# Mutating a minibinder against a DUF4440 domain-containing protein

Target, a DUF4440 domain-containing protein: MGESGQDETAEPAPDRGTPDADHARLTAIVDDWAAAIAANDAARIADFMADEWVIVSESGITDREVFLDYVRSGDLTHSAMEAVTPPRVRVHGETALVTARITNTAHYGGQRFDADEWTTDVFVRRDGRWRCVLSHITPAAPPAGS

Starting binder: NRSKPAVERAIGNFIVLITVVRMLARAGRGMGDAELEALIRRYLREKYGMTPADIDESVDFMREMVREEQRRQ

Predicted complex (target, then binder):
Amino acid sequence: MGESGQDETAEPAPDRGTPDADHARLTAIVDDWAAAIAANDAARIADFMADEWVIVSESGITDREVFLDYVRSGDLTHSAMEAVTPPRVRVHGETALVTARITNTAHYGGQRFDADEWTTDVFVRRDGRWRCVLSHITPAAPPAGS
Amino acid sequence: NRSKPAVERAIGNFIVLITVVRMLARAGRGMGDAELEALIRRYLREKYGMTPADIDESVDFMREMVREEQRRQ
């Protein structure tokens, strides 16, 4: 059973830490995660999040299960979640920062919430997989005189 | 935006809002409706600088969210 002109040696797998492979993987991850949110699929959403994931905002810190419980109940839905900038990806060993301006539309209690935010997601590589441990959001600035 | 209730104008992201609601649900545990409303009004004024008129517009929605969160917990 010999090798016949396709050599599987030397090239790292995409998930083994090369900068281009990590950039591509993390870009796909954030796109897929946004799609899971817009699909309102709690299990898919949760697969991107480490157990300790939190989201930090101007009002404080919200735990993973708080967010997921709102999705699971059907009380919170998203009808849109879109990056309006390319992701800015920075990998530092087993940690990565992915920043993008994200818009989303959420619905709760008959009310519509439209957000436009700079979002940074912090990922750690565990067992060959990137998992988000923290998301940080800040409102995209309106014009100062608004 | 300007057609939205005052609390939605002040808190445009649902995650920001549910974080506030959960804090108020904990702080208001065991309160009757009048006491809880006073807590909500004080928070909206102090944290978000909302006027009494804007708070009046928003307080029923906020109280309903807080009571629902209390039932979840």

All structures and binding changes here were predicted by computer, with nothing measured at the bench.

## Helix 2 and the flanking contacts

The first mutant, Phe14→Ala in binder helix 2, greatly improved predicted affinity and became the working design. Phe14 had sat among the target's Tyr70, Leu76, Tyr108 and Phe113, whereas Ala14 touched only Phe113. However, the binder's Ile15 now reached target Leu76, and its Leu17 and Ile18 reached target Tyr108. The bulky ring may have kept the rest of the helix from settling onto this hydrophobic patch.

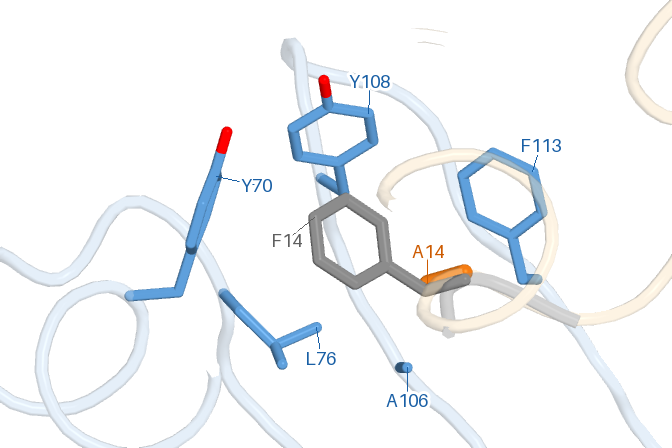
Phe14→Ala beside target Tyr70, Leu76, Tyr108 and Phe113, with the old side chain gray, the new one orange and target residues blue. These views use one predicted model apiece and draw its polar contacts as dashes; the discussion ignores those that don't recur across predictions.

Following Val16→Lys in helix 2 and Glu68→Lys in helix 4, the binder was predicted to bind more strongly, and both were kept. Val16 had touched target Glu58 and made a backbone hydrogen bond to Ser59. Lys16 lay along target Ser57, Ser59 and Ile137 and formed salt bridges with Glu58 and Glu117. Lys68 paired with target Asp75, where glutamate had found no steady partner. Both lysines suited their acidic surroundings, but neither could be credited alone.

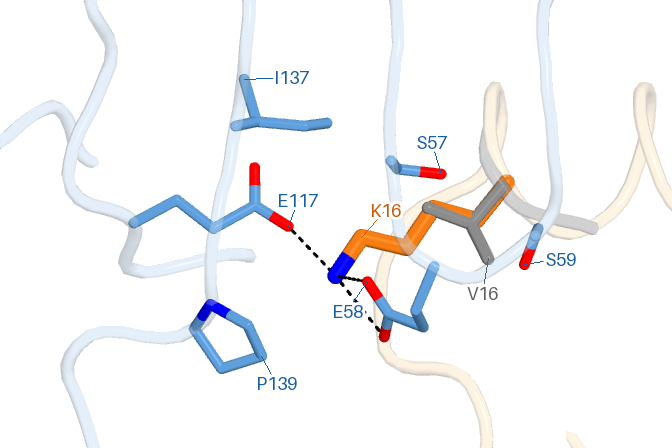
Val16→Lys with target Ser57, Glu58, Ser59, Glu117 and Ile137.

With Gly12→Ile and Asn13→Trp, in the loop before helix 2, modelled binding fell far short of the working design. Position 12 only grazed the target either way. Trp13 retained the contact with target Ala115 and a hydrogen bond to Glu117, and reached Pro139, but binder Glu8 lost target Phe113 and binder Lys16 lost Ser59. The loop may tolerate bulk poorly, though these modest changes hardly explained so large a drop.

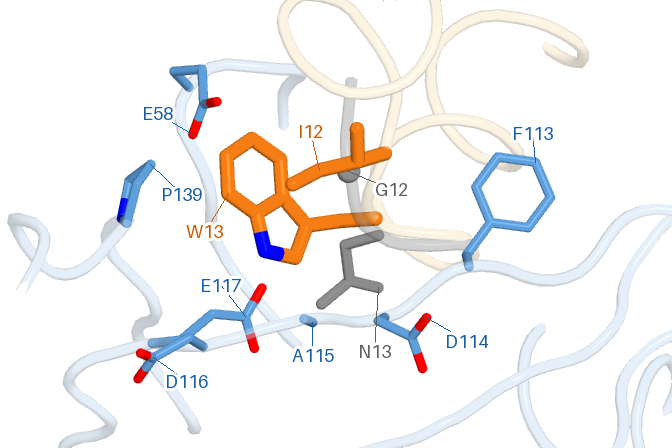
Gly12→Ile and Asn13→Trp near target Phe113, Asp114, Ala115, Glu117 and Pro139.

Modelling Glu8→Tyr in helix 1 with Arg72→Asn in helix 4 suggested poorer binding. Tyr8 still rested against target Gln111 and Phe113 but lacked glutamate's hydrogen bond to the Arg112 backbone, which binder Lys4 now engaged. Arg72 had leaned on target Tyr70 and paired with Asp75, while the short, neutral asparagine only brushed Asp75. That loss was a plausible cause, although it was not isolated.

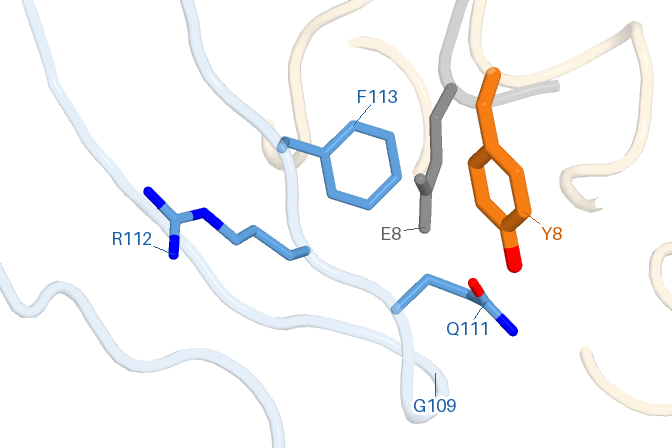
Glu8→Tyr beside target Gln111, Arg112 and Phe113.

## The acidic patches and the binder loop

In silico, affinity declined with Lys16→Arg plus Phe61→Tyr in helix 4. Arg16 kept the salt bridge to target Glu117 but lost the one to Glu58, along with the Ile137 contact. Tyr61 added a hydrogen bond to the target's Gly109 backbone, while binder Met65 came away from target Tyr108. Conserving the charge and adding hydrogen bonds was apparently not enough.

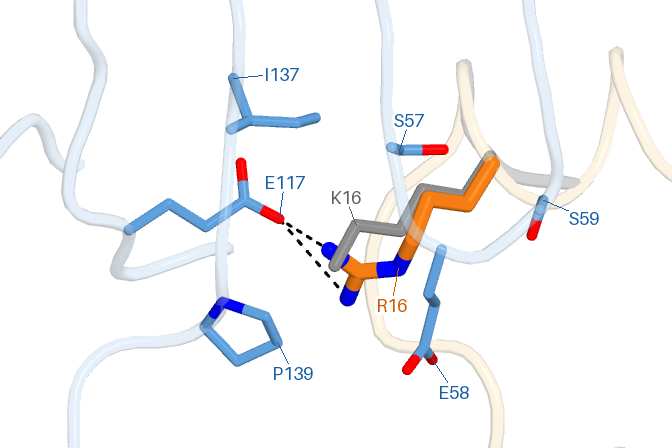
Lys16→Arg among target Ser57, Glu58, Ser59, Glu117 and Ile137.

For Lys68→Asn, predicted binding stayed about the same, and the working design kept lysine. Asn68 gave up the salt bridge to target Asp75 and made no lasting contact in its place, so that bridge probably contributed little. If position 68 had helped earlier, it may have been by removing a negative charge near Asp75.

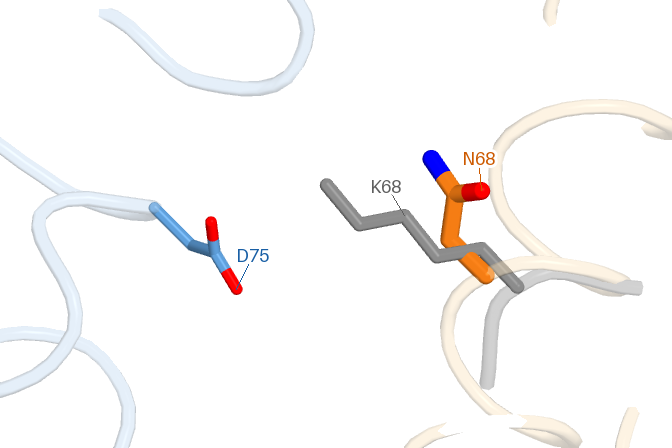
Lys68→Asn opposite target Asp75.

Asn13→Ile on its own sharply weakened predicted affinity. Isoleucine still touched target Ala115 and Glu117, but its side chain could not replace asparagine's hydrogen bond to Glu117. Tryptophan had kept such a bond in a double mutant that also fared badly, so this loop position probably favors a donor that is also compact.

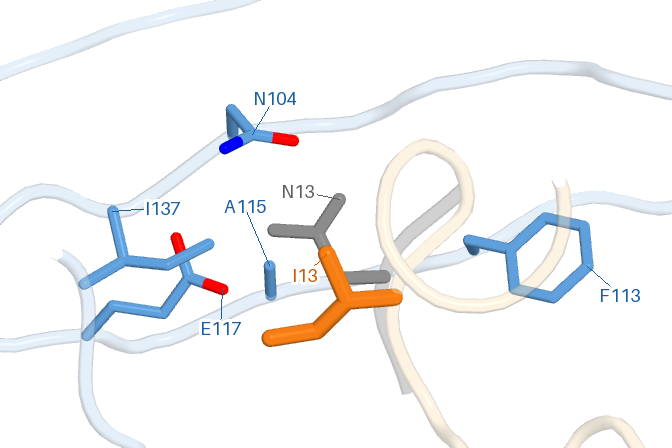
Asn13→Ile near target Phe113, Ala115 and Glu117.

After Lys16→Leu, the binder was expected to bind more weakly. Leucine covered the same target residues, Ser57, Glu58, Ser59 and Ile137, and made a backbone hydrogen bond to Ser59, but both salt bridges were gone. One possible cost was that a sizeable nonpolar group shielded the target's carboxylates from water without offering a compensating charge.

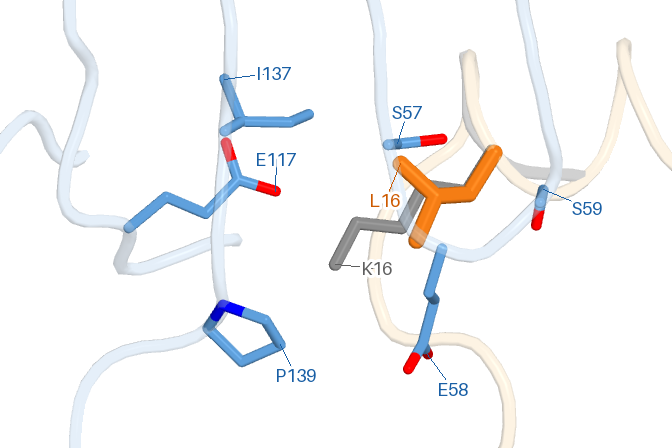
Lys16→Leu facing target Ser57, Glu58, Ser59, Glu117 and Ile137.

## Along the face of helix 2

The mutant carrying Ile15→Leu and Lys16→Ile underperformed the working design in predicted binding. Leu15 held on to target Ile55 and Phe67 and added Thr62. Ile16 lost the salt bridges, while binder Thr19 lost target Gly60 and binder Tyr48 lost its hydrogen bond to Ser59. This fitted a dislike of large hydrophobes at position 16, although Leu15 could have contributed.

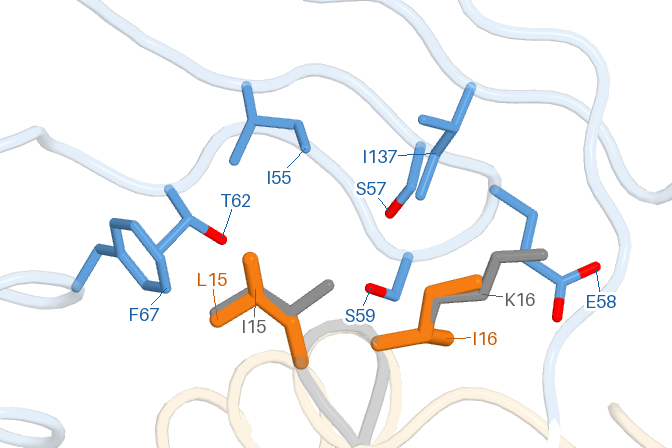
Ile15→Leu and Lys16→Ile with target Ile55, Ser57, Glu58, Thr62 and Phe67.

Calculations on Ile18→Trp in helix 2 and Met65→Tyr in helix 4 pointed to much poorer binding. Ile18 had fitted against target Tyr70, Leu76 and Tyr108, and tryptophan extended this to Thr62, Val66 and Phe67. Tyr65 kept methionine's contacts with target Tyr108 and Gly109 and hydrogen-bonded to the Gly109 backbone. The added contacts did not explain the result, though crowding by large rings, as suspected for Phe14, was possible.

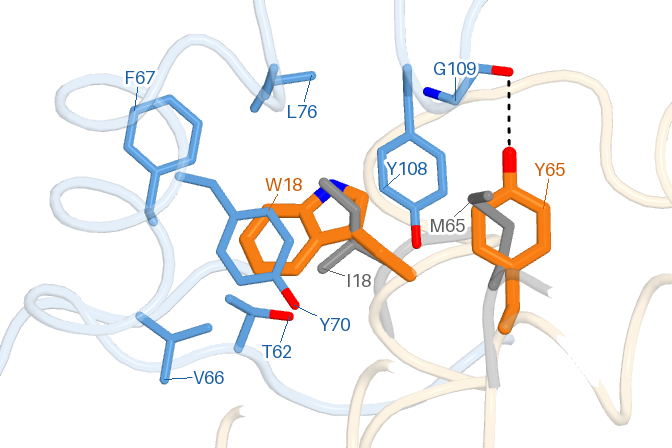
Ile18→Trp and Met65→Tyr against target Phe67, Tyr70, Leu76, Tyr108 and Gly109.

With Lys16→Ser and Thr19→Val, computed affinity was on par with the working design, and neither was adopted. Ser16 traded the salt bridges for hydrogen bonds to target Ser57 and, through its backbone, Ser59. Val19 stayed against target Ser59 and Gly60 but lost threonine's hydrogen bond to Thr62. Packing also shifted, with gains at binder Val7 and Val21 and losses at Asn13 and Ile15. The lysine's salt bridges therefore looked dispensable.

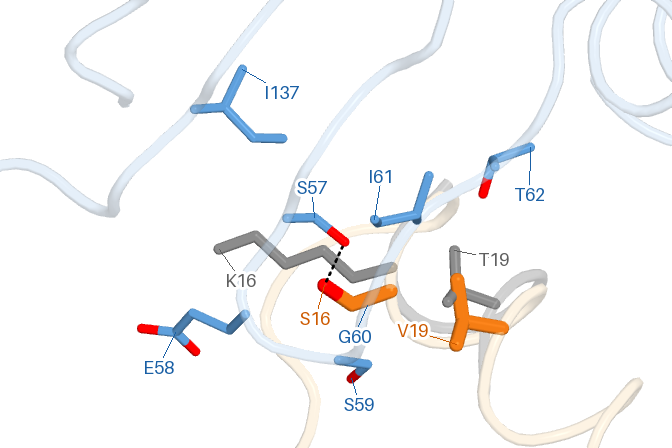
Lys16→Ser and Thr19→Val along target Ser57, Glu58, Ser59, Gly60 and Thr62.

## The rim and the Glu58 loop

For Glu8→Val in helix 1 with Arg22→Val in helix 2, predicted binding improved, and both joined the working design. Val8 remained against target Gln111 and Phe113, while binder Lys4 took over the hydrogen bond to the target's Arg112 backbone. Val22 only skimmed target Val66, where arginine had rested, and binder Glu69 gained packing against target Tyr70. A small hydrophobe may suit the Phe113 surface, but either mutation could have produced the gain.

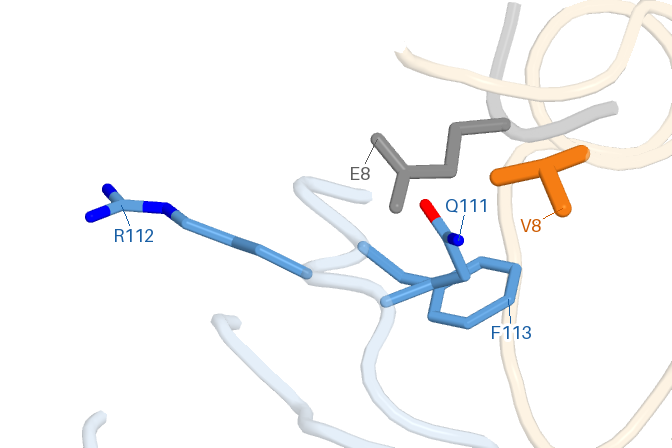
Glu8→Val next to target Gln111, Arg112 and Phe113.

Lys16→Ala left the new working design's predicted affinity essentially as it was, and lysine stayed. Alanine kept only the backbone hydrogen bond to target Ser59, shedding both salt bridges and the packing against Ser57, Glu58 and Ile137. Leucine's penalty thus probably came from nonpolar bulk in a polar site, since losing the charge cost so little here.

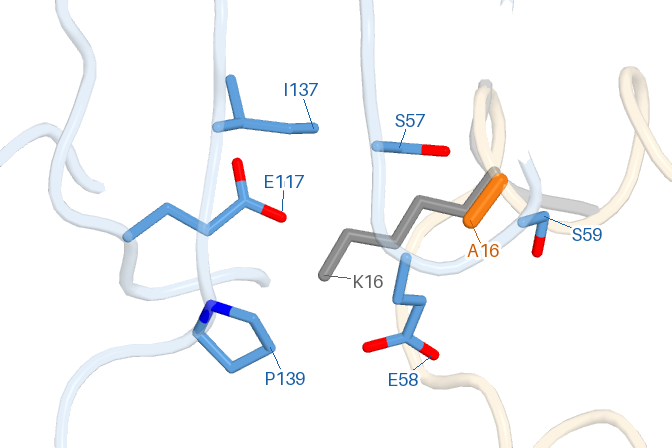
Lys16→Ala near target Ser57, Glu58, Ser59, Glu117 and Ile137.

## Around target Tyr108 and Glu117

Following Val21→Arg in helix 2 and Lys68→Arg in helix 4, the binder was predicted to bind far more weakly. Val21 had sat at the fringe of target Tyr108, and Lys68 had paired with target Asp75. The mutant could not be placed reliably, so its contacts were unknown. A long, charged side chain beside the aromatic patch seemed the likelier problem, but that was a guess.

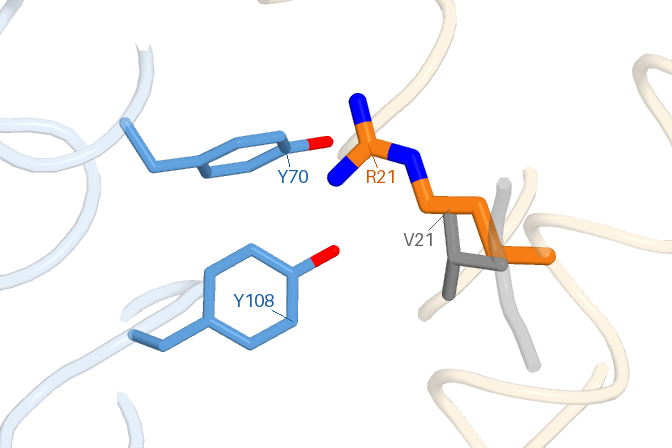
Val21→Arg near target Tyr70 and Tyr108, with the mutant laid onto the working design's pose.

Combining Asn13→Ile with Lys16→Leu put modelled binding far below the working design. Both original side chains had made polar contacts with target Glu117, which neither replacement could supply. No trustworthy binding arrangement emerged, but the outcome agreed with the earlier results for each mutation alone.

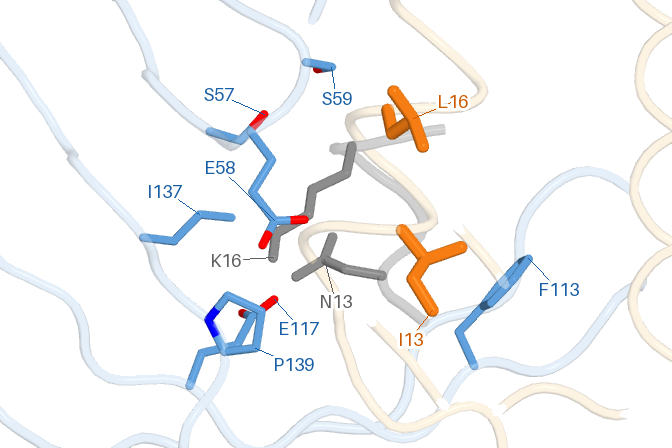
Asn13→Ile and Lys16→Leu with target Glu58, Ser59, Phe113 and Glu117.

Modelling Met65→Arg in helix 4 suggested roughly unchanged binding, so methionine remained. Arg65 preserved the contacts with target Tyr108 and Gly109 and formed a salt bridge with Asp75, while binder Arg72 switched from target Asp75 to Asp69. Arginine's aliphatic stem probably stood in for methionine, and the reshuffled charges brought no evident benefit.

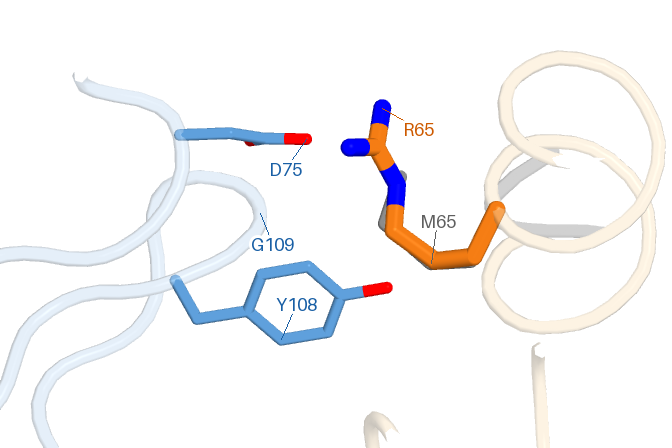
Met65→Arg beside target Asp75, Tyr108 and Gly109.

In silico, affinity dropped steeply with Val8→Arg and Met65→Tyr. Val8 had lain against target Gln111 and Phe113, and Met65 against target Tyr108 and Gly109, but the mutant's placement was too uncertain to interpret. Tyr65 had now appeared in two mutants with large predicted losses, which made it a suspect, although it was never tested alone.

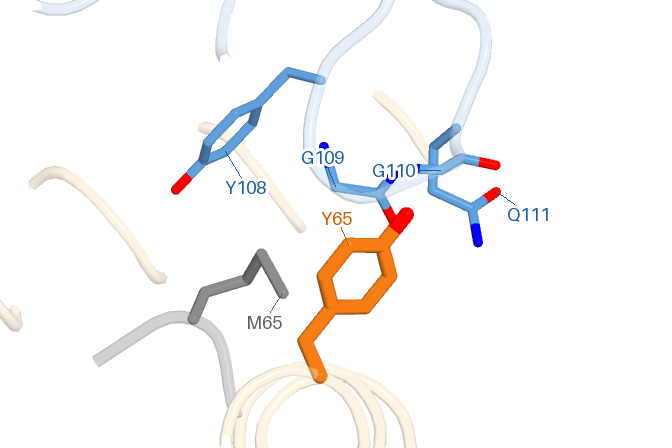
Met65→Tyr near target Tyr108, Gly109 and Gln111, with the mutant superimposed on the working design's pose.

## The interface as a whole

The best design carried Glu8→Val, Phe14→Ala, Val16→Lys, Arg22→Val and Glu68→Lys. Its interface was modelled with confidence, and its predicted binding was far better than the starting binder's.

Final sequence: NRSKPAVVRAIGNAIKLITVVVMLARAGRGMGDAELEALIRRYLREKYGMTPADIDESVDFMREMVRKEQRRQ

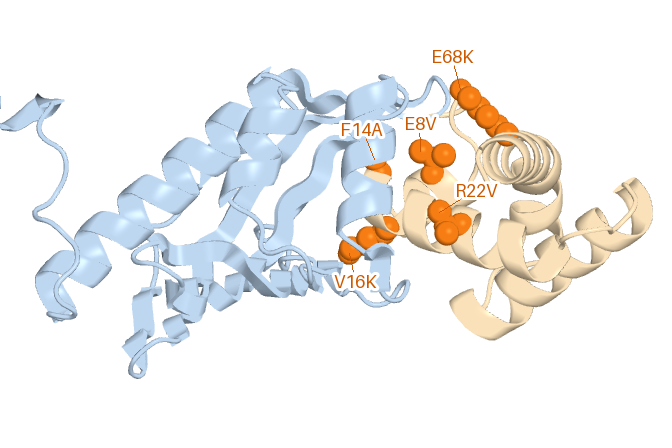
The final complex, with the target pale blue, the binder pale orange and side chains that differ from the start as orange spheres.

The predictions favored a snug, aliphatic face on helix 2. A small residue at binder position 14 mattered most clearly, with Leu17 and Ile18 together covering target Tyr70, Leu76, Tyr108 and Phe113, and binder Ile15 meeting target Ile55 and Phe67. Binder position 13 favored a compact hydrogen-bond donor, asparagine, for target Glu117. Position 16 accepted lysine or a small residue such as alanine.

At the rim, the models favored valines at binder positions 8 and 22, tested as a pair. Position 65 took methionine or arginine and position 68 lysine or asparagine, while Arg72 looked worth keeping against target Tyr70 and Asp75. The predictions argued against phenylalanine at 14, isoleucine at 13 and large hydrophobes at 16. On the weaker evidence of double mutants, they also discouraged bulk at 12, large rings at 18 or 65, and arginine at 8 or 21.